Engineer: How does a small helical protein grip a surface where greasy and aromatic side chains lie among lysines, arginines and exposed backbone? That is the problem posed by this Mut7-C RNAse domain-containing protein from Mesoaciditogaceae.

The target sequence is: MKRFLCDNTIGKLMKKLRLLGFDAQPFDEYRNNNDRILLTRSREKWQKWPGESFLIVSNNWRDQLKEVERRYSLIQEMRPFTRCVECNTLLADVKAEEVRDRIPERVFLTVKDFKICPNCKRIYWHGTHVENIMKNFEGVFDIDKFREFTKNF

The starting minibinder, 92 residues long, is: MSSKRQKEYIEELKKLVKDMIIFSLSQYPDDKEAQKVLKKLLKRILKDGLTVEEIKEIKDEFANYMVDNHDREGHLHDLEEQWEIIKKEYNQ

In silico complex, binder last:
């Protein structure tokens, strides 16, 4: 699975990549991670990066994600809802009973599957709205590939 | 609808909105602006004597803040879905 560095010009894109399950870290000038793909809107960083880099042109996250999909075929590797969007850690399954006191009561009664970040302890669920969340990405991917991906969801 | 049932309806809507605000507070402990905004909404939803319309104003303000400042992870859809379910349970 491809791994990314994202600078401060594309912070929202970084969180979208994490939502799709990709390891995406903030760019740090003092740490060299040549095994990661640098995503940036900065021509200077793009030109100077010694590893793989990609210059993002668009200014909104949806079109930025289209650029990355076109170059790196994210749909082939993506595993949505497997990673903490805030700290980049892989999520663990957790039983609703274990988190009952931390979640809304009506969510506890209606949602089966919960995940927890073992690092920051954030709780995630995808309830009845997984299809709606994925629909926000429909225009990003090839329509036939996306339909095939969502059938296996 | 009876006075008892109307009071139960209001309390169910209040609890739903309160629970979602408390959950969101727990998800962003280091976000000072989020803590400030959400604690104000929490204080408002905890008041006695709220009408359904006042609870809806708080819900809508909460939802708009979360959409504008945090990407949705399905939480707002669950809030709106449960809001409509409660309305149906009480024939509203």
């Amino acid at each position: 699975m491809k791994r990314f560095l994202c600078d401060n010009t594309i912070g929202k894109l970084m969180k979208k990549l994490r939502l799709l399950g990709f390891d995406a870290q903030p760019f740090d000038e003092y740490r060299n991670n040549n095994d990661r793909i640098l995503l940036t809107r900065s021509r200077e960083k793009w030109q100077k990066w010694p590893g793989e880099s990609f210059l993002i042109v668009s200014n909104n996250w949806r079109d930025q994600l289209k650029e990355v999909e076109r170059r790196y075929s994210l749909i082939q590797e993506m595993r949505p809802f497997t990673r903490c969007v805030e700290c980049n850690t892989l999520l663990a399954d957790v039983k609703a009973e274990e988190v009952r006191d931390r979640i809304p009561e009506r969510v506890f009664l209606t949602v089966k599957d919960f995940k927890i970040c073992p690092n920051c302890k954030r709780i995630y669920w995808h309830g009845t709205h997984v299809e709606n969340i994925m629909k926000n990405f429909e225009g990003v991917f090839d329509i036939d590939k996306f339909r095939e991906f969502t059938k296996n969801f | 609808m009876s006075s008892k049932r109307q009071k139960e309806y209001i309390e169910e809507l209040k609890k739903l909105v309160k629970d979602m605000i408390i959950f969101s507070l727990s998800q962003y402990p280091d976000d000072k602006e989020a803590q400030k905004v959400l604690k104000k909404l929490l204080k408002r939803i905890l008041k006695d004597g709220l009408t359904v319309e006042e609870i809806k104003e708080i819900k809508d303000e909460f939802a708009n803040y979360m959409v504008d400042n945090h990407d949705r992870e399905g939480h707002l859809h669950d809030l709106e879905e449960q809001w409509e379910i409660i309305k149906k349970e009480y024939n509203q």

Analyst: All structures and binding effects here are computed by prediction, and none is measured in a laboratory. At the start, the binder's helix 1 lies against target P104, I123 and W125, while its helix 4 runs past target R106, W125 and H129.

Engineer: Take E73→P + N91→L, in the binder's helix 4 and a loop, where neither old residue has a steady partner. I claim this variant and the start bind about equally. True or false?

Analyst: False; the variant is predicted to bind better and becomes the working design. P73 rests against target L19 and I133, while L91 stays clear. Covering that hydrophobic patch with a nonpolar ring plausibly helps, though neither replacement appears alone.

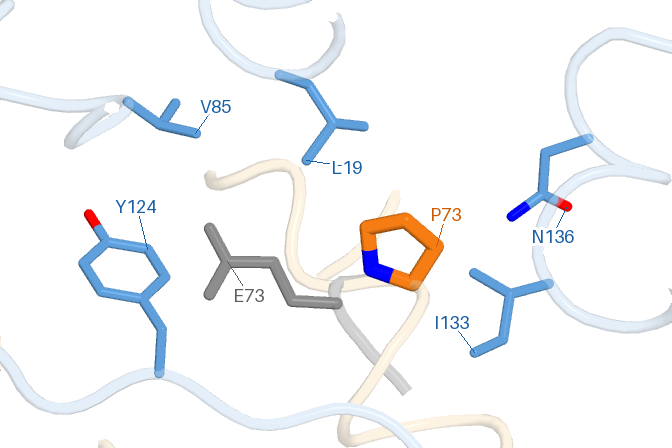
E73→P near target L19 and I133, with the old side chain gray, the new one orange and target residues blue. Throughout, dashed lines are the polar contacts of just the one model drawn; the text follows the consensus of the predictions, so the two can differ.

Engineer: In helix 1, F23 nestles among target I103, P104, I123 and W125. In helix 4, D78 hydrogen-bonds to target W125 and touches G127. What happens with F23→G + D78→N?

Analyst: Predicted binding deteriorates, so the working design stands. N78 keeps the hydrogen bond but leaves G127, and G23 only grazes target R102. The likeliest cost is losing the ring that fills a hydrophobic hollow.

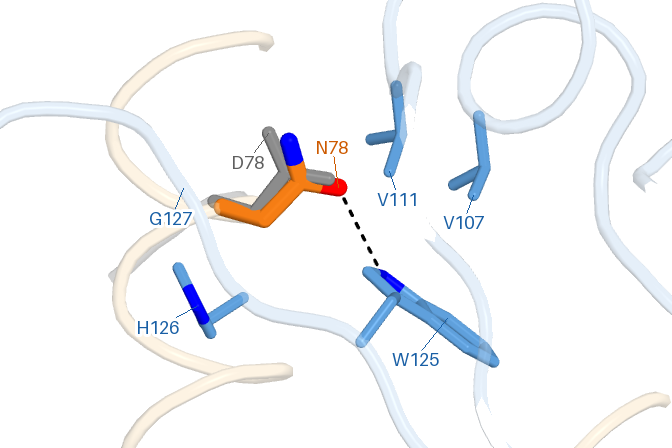
D78→N beside target V107, V111, W125 and G127.

Engineer: Q27, in helix 1, hydrogen-bonds to target R122 and the backbone of I123. G74, in helix 4, skims target W125, H126, G127 and I133. Which way does Q27→L + G74→Q push binding?

Analyst: Downward, in the model, and both are dropped. L27 keeps its backbone bond to R122 but loses the one to I123, as leucine has no polar side chain. Q74 bonds to the W125 backbone and touches I133. Binder F23 also slips off target I123, so a loosened helix 1 may be responsible.

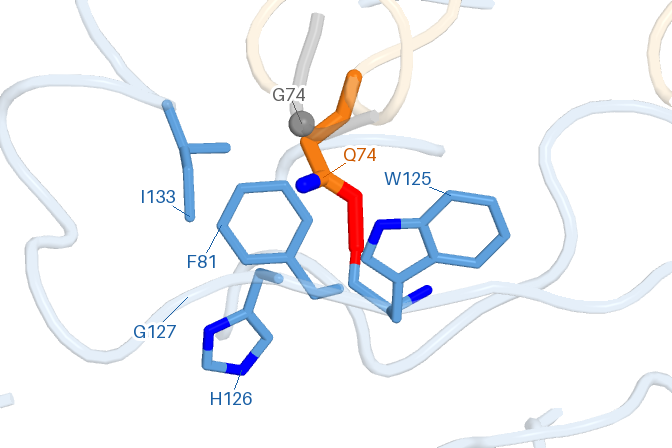
G74→Q among target F81, W125, H126 and I133.

Engineer: The binder's loop residue D71 forms a salt bridge with target K16, and G74 has only those faint contacts. Would D71→W + G74→W make a stronger or weaker binder?

Analyst: Neither; predicted binding is comparable, and we keep the working design. W71 lies across target K12, K15, K16 and V85, and W74 meets target L19, F81, H126 and I133. The extra contact brings no net gain, for reasons the structure leaves unclear.

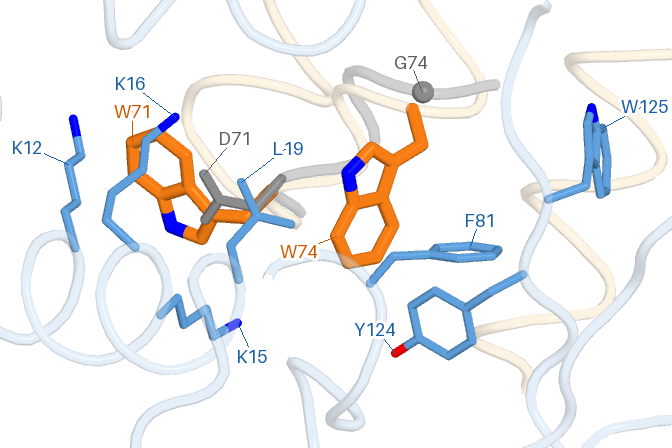
G74→W + D71→W with target K12, K15, K16, L19 and F81.

Engineer: Next is L16→A + D71→Q. L16, in helix 1, just brushes target R106, and D71 has its salt bridge. I claim binding is about equal. True or false?

Analyst: True, by prediction, and neither is kept. A16 has no steady partner, while Q71 touches target K15 and hydrogen-bonds to K16. A neutral amide seems able to stand in for the acid.

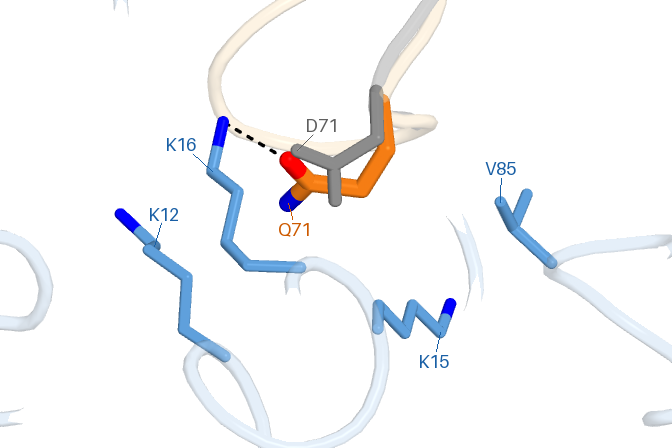
D71→Q beside target K12, K15, K16 and V85.

Engineer: D68, in helix 3, hardly reaches target K12. Loop residue R72 bonds to the target's I123 backbone and leans on Y124, close to the like-charged R122. What happens with D68→E + R72→S?

Analyst: Binding probably stays level, leaving the working design unchanged. E68 gains a salt bridge and a backbone hydrogen bond with K12, while S72 loses contact. Gain and loss may cancel, or both may matter little.

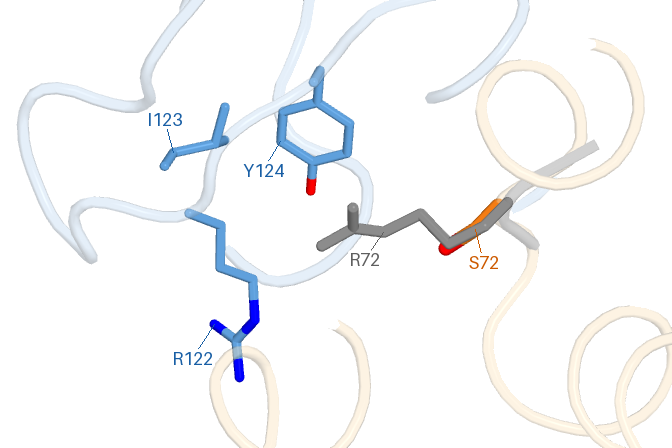
R72→S next to target R122, I123 and Y124.

Engineer: With F23 in its hollow and D68 at the fringe of target K12, in which direction does F23→A + D68→K move binding?

Analyst: The prediction moves down, so we discard it. A23 reaches only target P104, and K68 remains marginal. As with glycine, a small residue probably leaves the hollow underfilled, although lysine near K12 could contribute.

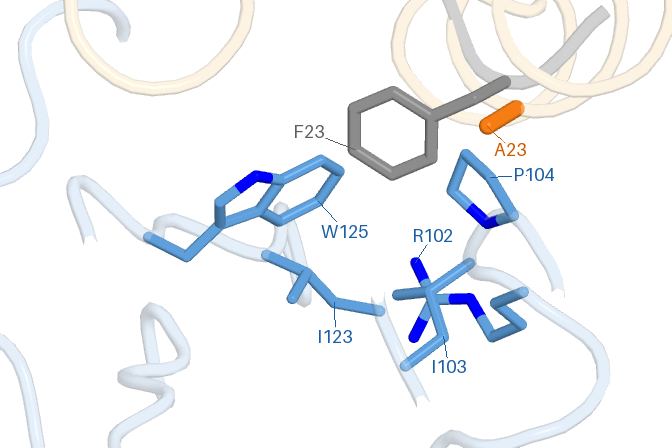
F23→A facing target I103, P104, I123 and W125.

Engineer: In helix 4, G74 still skims the surface around target W125, and H77 sits against target N132 and I133. Is G74→M + H77→E stronger or weaker?

Analyst: Stronger, as modelled, and it becomes the working design. M74 settles against target F81, Y124, W125 and H126, while E77 keeps the histidine's partners. Flexible, nonpolar methionine may fit this aromatic recess better than polar glutamine or bulky tryptophan, but E77 could share the credit.

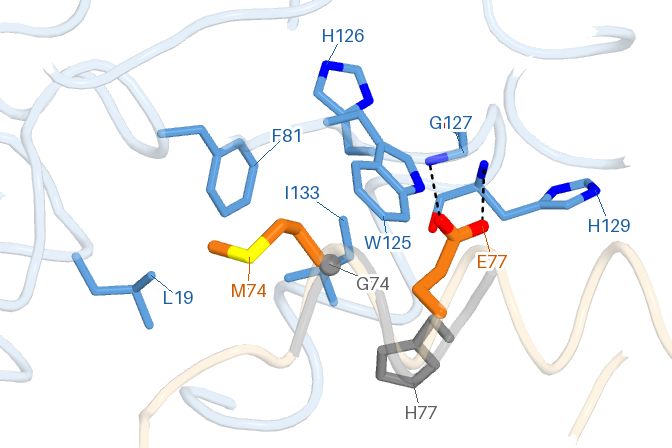
G74→M + H77→E near target F81, W125, H126 and I133.

Engineer: Consider F23→Y + Q82→R. F23 has its usual hydrophobic neighbors, and Q82, in helix 4, hydrogen-bonds to target T110. I claim the variant matches the working design. True or false?

Analyst: False; it is predicted to bind far worse and is set aside. Y23 bonds to the target's I123 backbone but stops packing against that residue. R82 keeps T110 and adds target V107 and R106, while binder I86 loses R106. The hydroxyl may fit the hollow poorly, or the arginine may crowd R106.

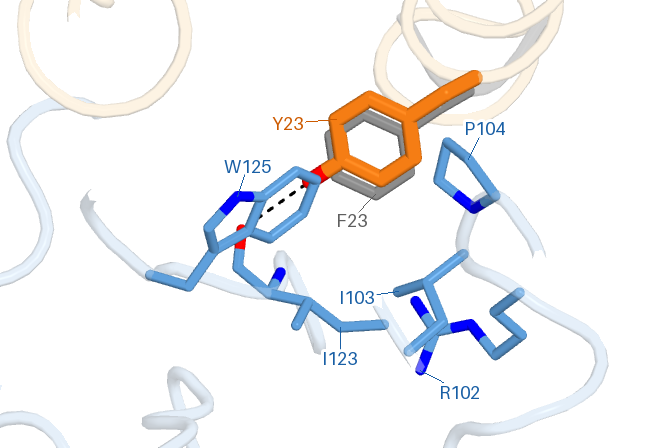
F23→Y among target I103, P104, I123 and W125.

Engineer: In helix 4, H75 bonds to the backbone of target I123 and W125 and lies against Y124 and W125. E81 bonds to target T128 and touches H129. What happens with H75→S + E81→K?

Analyst: Predicted binding deteriorates sharply, and neither goes forward. S75 retains only contact with W125, and K81 scarcely reaches T128. Both positions lose their hydrogen bonds, so either could account for the drop.

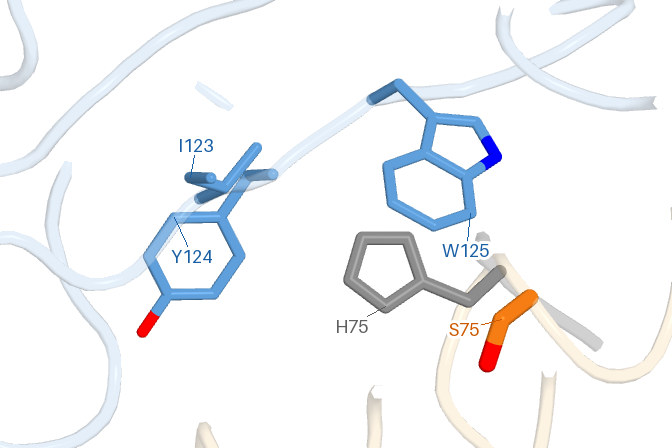
H75→S beside target I123, Y124 and W125.

Engineer: The binder's E12, in helix 1, has a salt bridge with target R106, and D78 still bonds to target W125. Where does E12→K + D78→Y push binding?

Analyst: Upward, according to the prediction, making this the working design. Binder K12 has no steady partner, but Y78 covers target V107, V111 and W125 and bonds to the V107 backbone. Binder Q82 now bonds to R106. Tyrosine's ring and hydroxyl probably outweigh the lost salt bridge, though its effect isn't isolated.

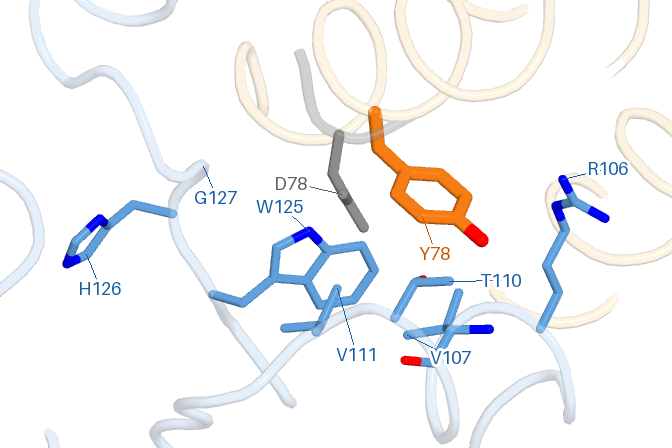
D78→Y against target V107, V111 and W125.

Engineer: In helix 4, P73 rests on target L19, and I85 grazes target R106. Would you call P73→L + I85→Y stronger or weaker?

Analyst: Neither; the model finds it comparable, so nothing changes. L73 keeps L19 and adds target N136 and F137, while Y85 stays peripheral. This suggests nonpolar character at 73 matters more than proline's particular shape.

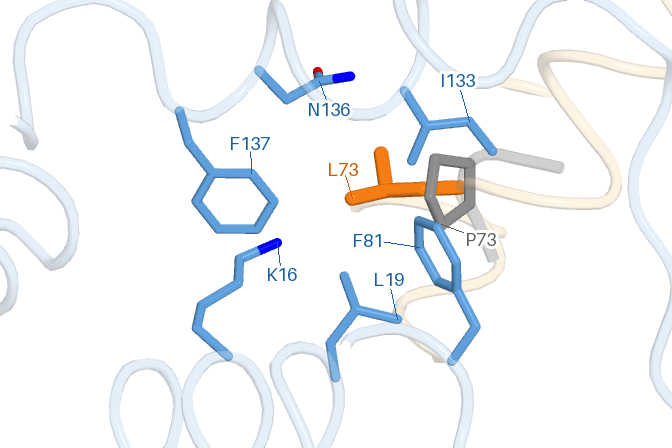
P73→L near target L19, N136 and F137.

Engineer: S26, in helix 1, has only a glancing contact with target R102. D71 pairs with target K16 and touches V85. I claim S26→Q + D71→F binds about equally. True or false?

Analyst: True, as predicted, and the working design stays. Q26 remains marginal, while F71 trades the salt bridge for packing against target K16, L19 and F137. Position 71 seems tolerant, perhaps because lysine offers both a charged tip and a greasy stem.

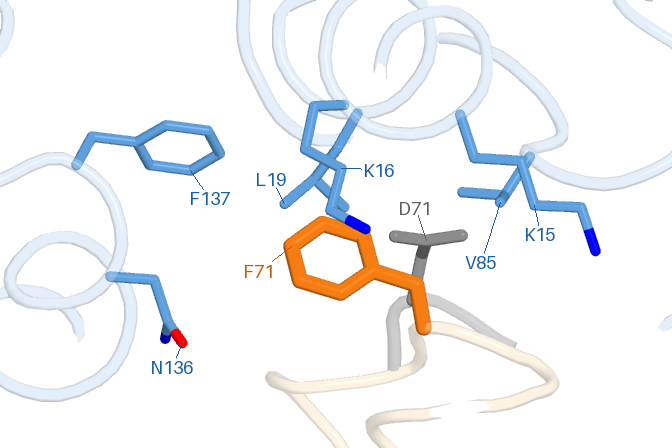
D71→F beside target K16, L19 and F137.

Engineer: R72 still holds the target's I123 backbone and Y124, and Y78 spans target V107, V111 and W125. What happens with R72→E + Y78→I?

Analyst: Binding is expected to fall steeply, so both are dropped. E72 has no steady partner, and I78 keeps V111 and W125 but loses V107 and its hydrogen bond. Since the serine variant gives up R72's contacts without net harm, losing tyrosine is the likelier cause, though a penalty from glutamate remains possible.

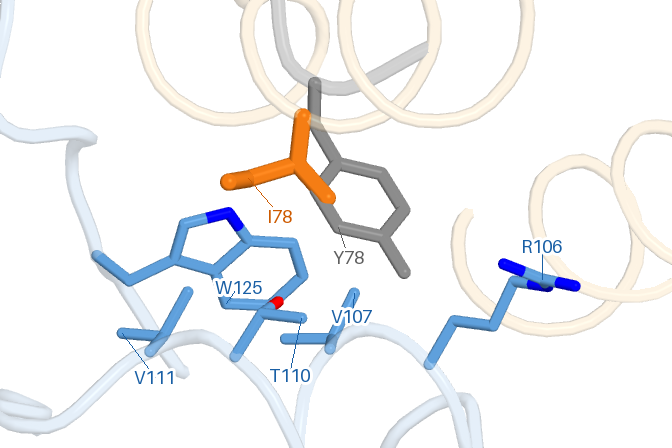
Y78→I facing target V107, V111 and W125.

Engineer: Loop residue Y28 lies against target E86 and R122, and in the current working design M74's steady partner is target W125. Which way does Y28→Q + M74→I send binding?

Analyst: Down, in the prediction, and it isn't kept. Q28 only brushes its partners, and binder R72 loses its bond to target I123. I74 touches target F81, Y124, W125 and H126, so the lost ring at 28 may be the cost, or branched isoleucine may fit less comfortably.

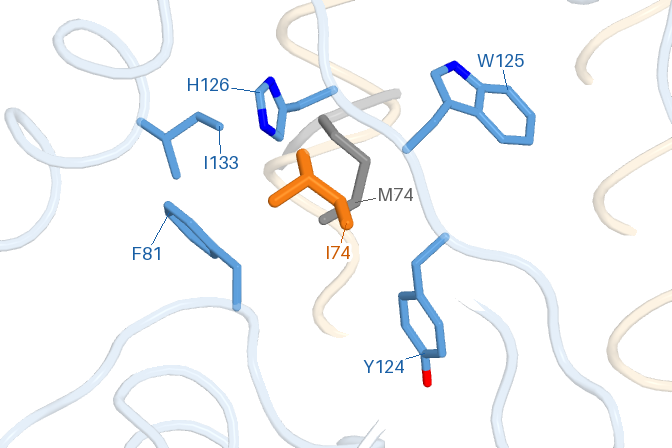
M74→I among target F81, Y124, W125 and H126.

Engineer: Which design is best overall?

Analyst: The one carrying E12→K + E73→P + G74→M + H77→E + D78→Y + N91→L. It is predicted to bind far better than the start, with a confidently modelled interface.

Its sequence is: MSSKRQKEYIEKLKKLVKDMIIFSLSQYPDDKEAQKVLKKLLKRILKDGLTVEEIKEIKDEFANYMVDNHDRPMHLEYLEEQWEIIKKEYLQ

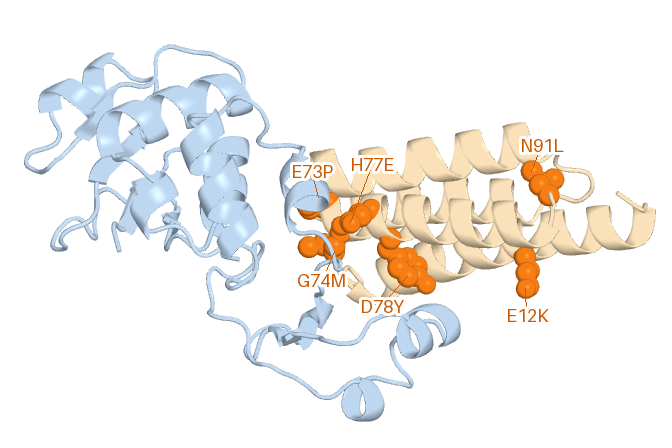
The final complex, with the target pale blue, the binder pale orange and side chains that differ from the start as orange spheres.

Engineer: So what does this target want from a binder?

Analyst: The predictions favor surrounding target W125 with well-fitted side chains. That means phenylalanine at binder position 23 for the hydrophobic hollow, methionine at 74, and tyrosine at 78 to cover target V107 and V111 while bonding to backbone. A nonpolar residue at 73 suits target L19. They also favor keeping the binder's polar Q27, H75 and E81 and its aromatic Y28, whereas position 71 accepts acid, amide or aromatic alike.

Because the replacements come in pairs, each preference is an inference. Even so, the predictions argue against shrinking F23, combining tyrosine at 23 with arginine at 82, stripping the hydrogen bonds at 75 and 81, or swapping Y78 for a shorter aliphatic residue. Extra bulk at the rim brings no predicted gain in these variants.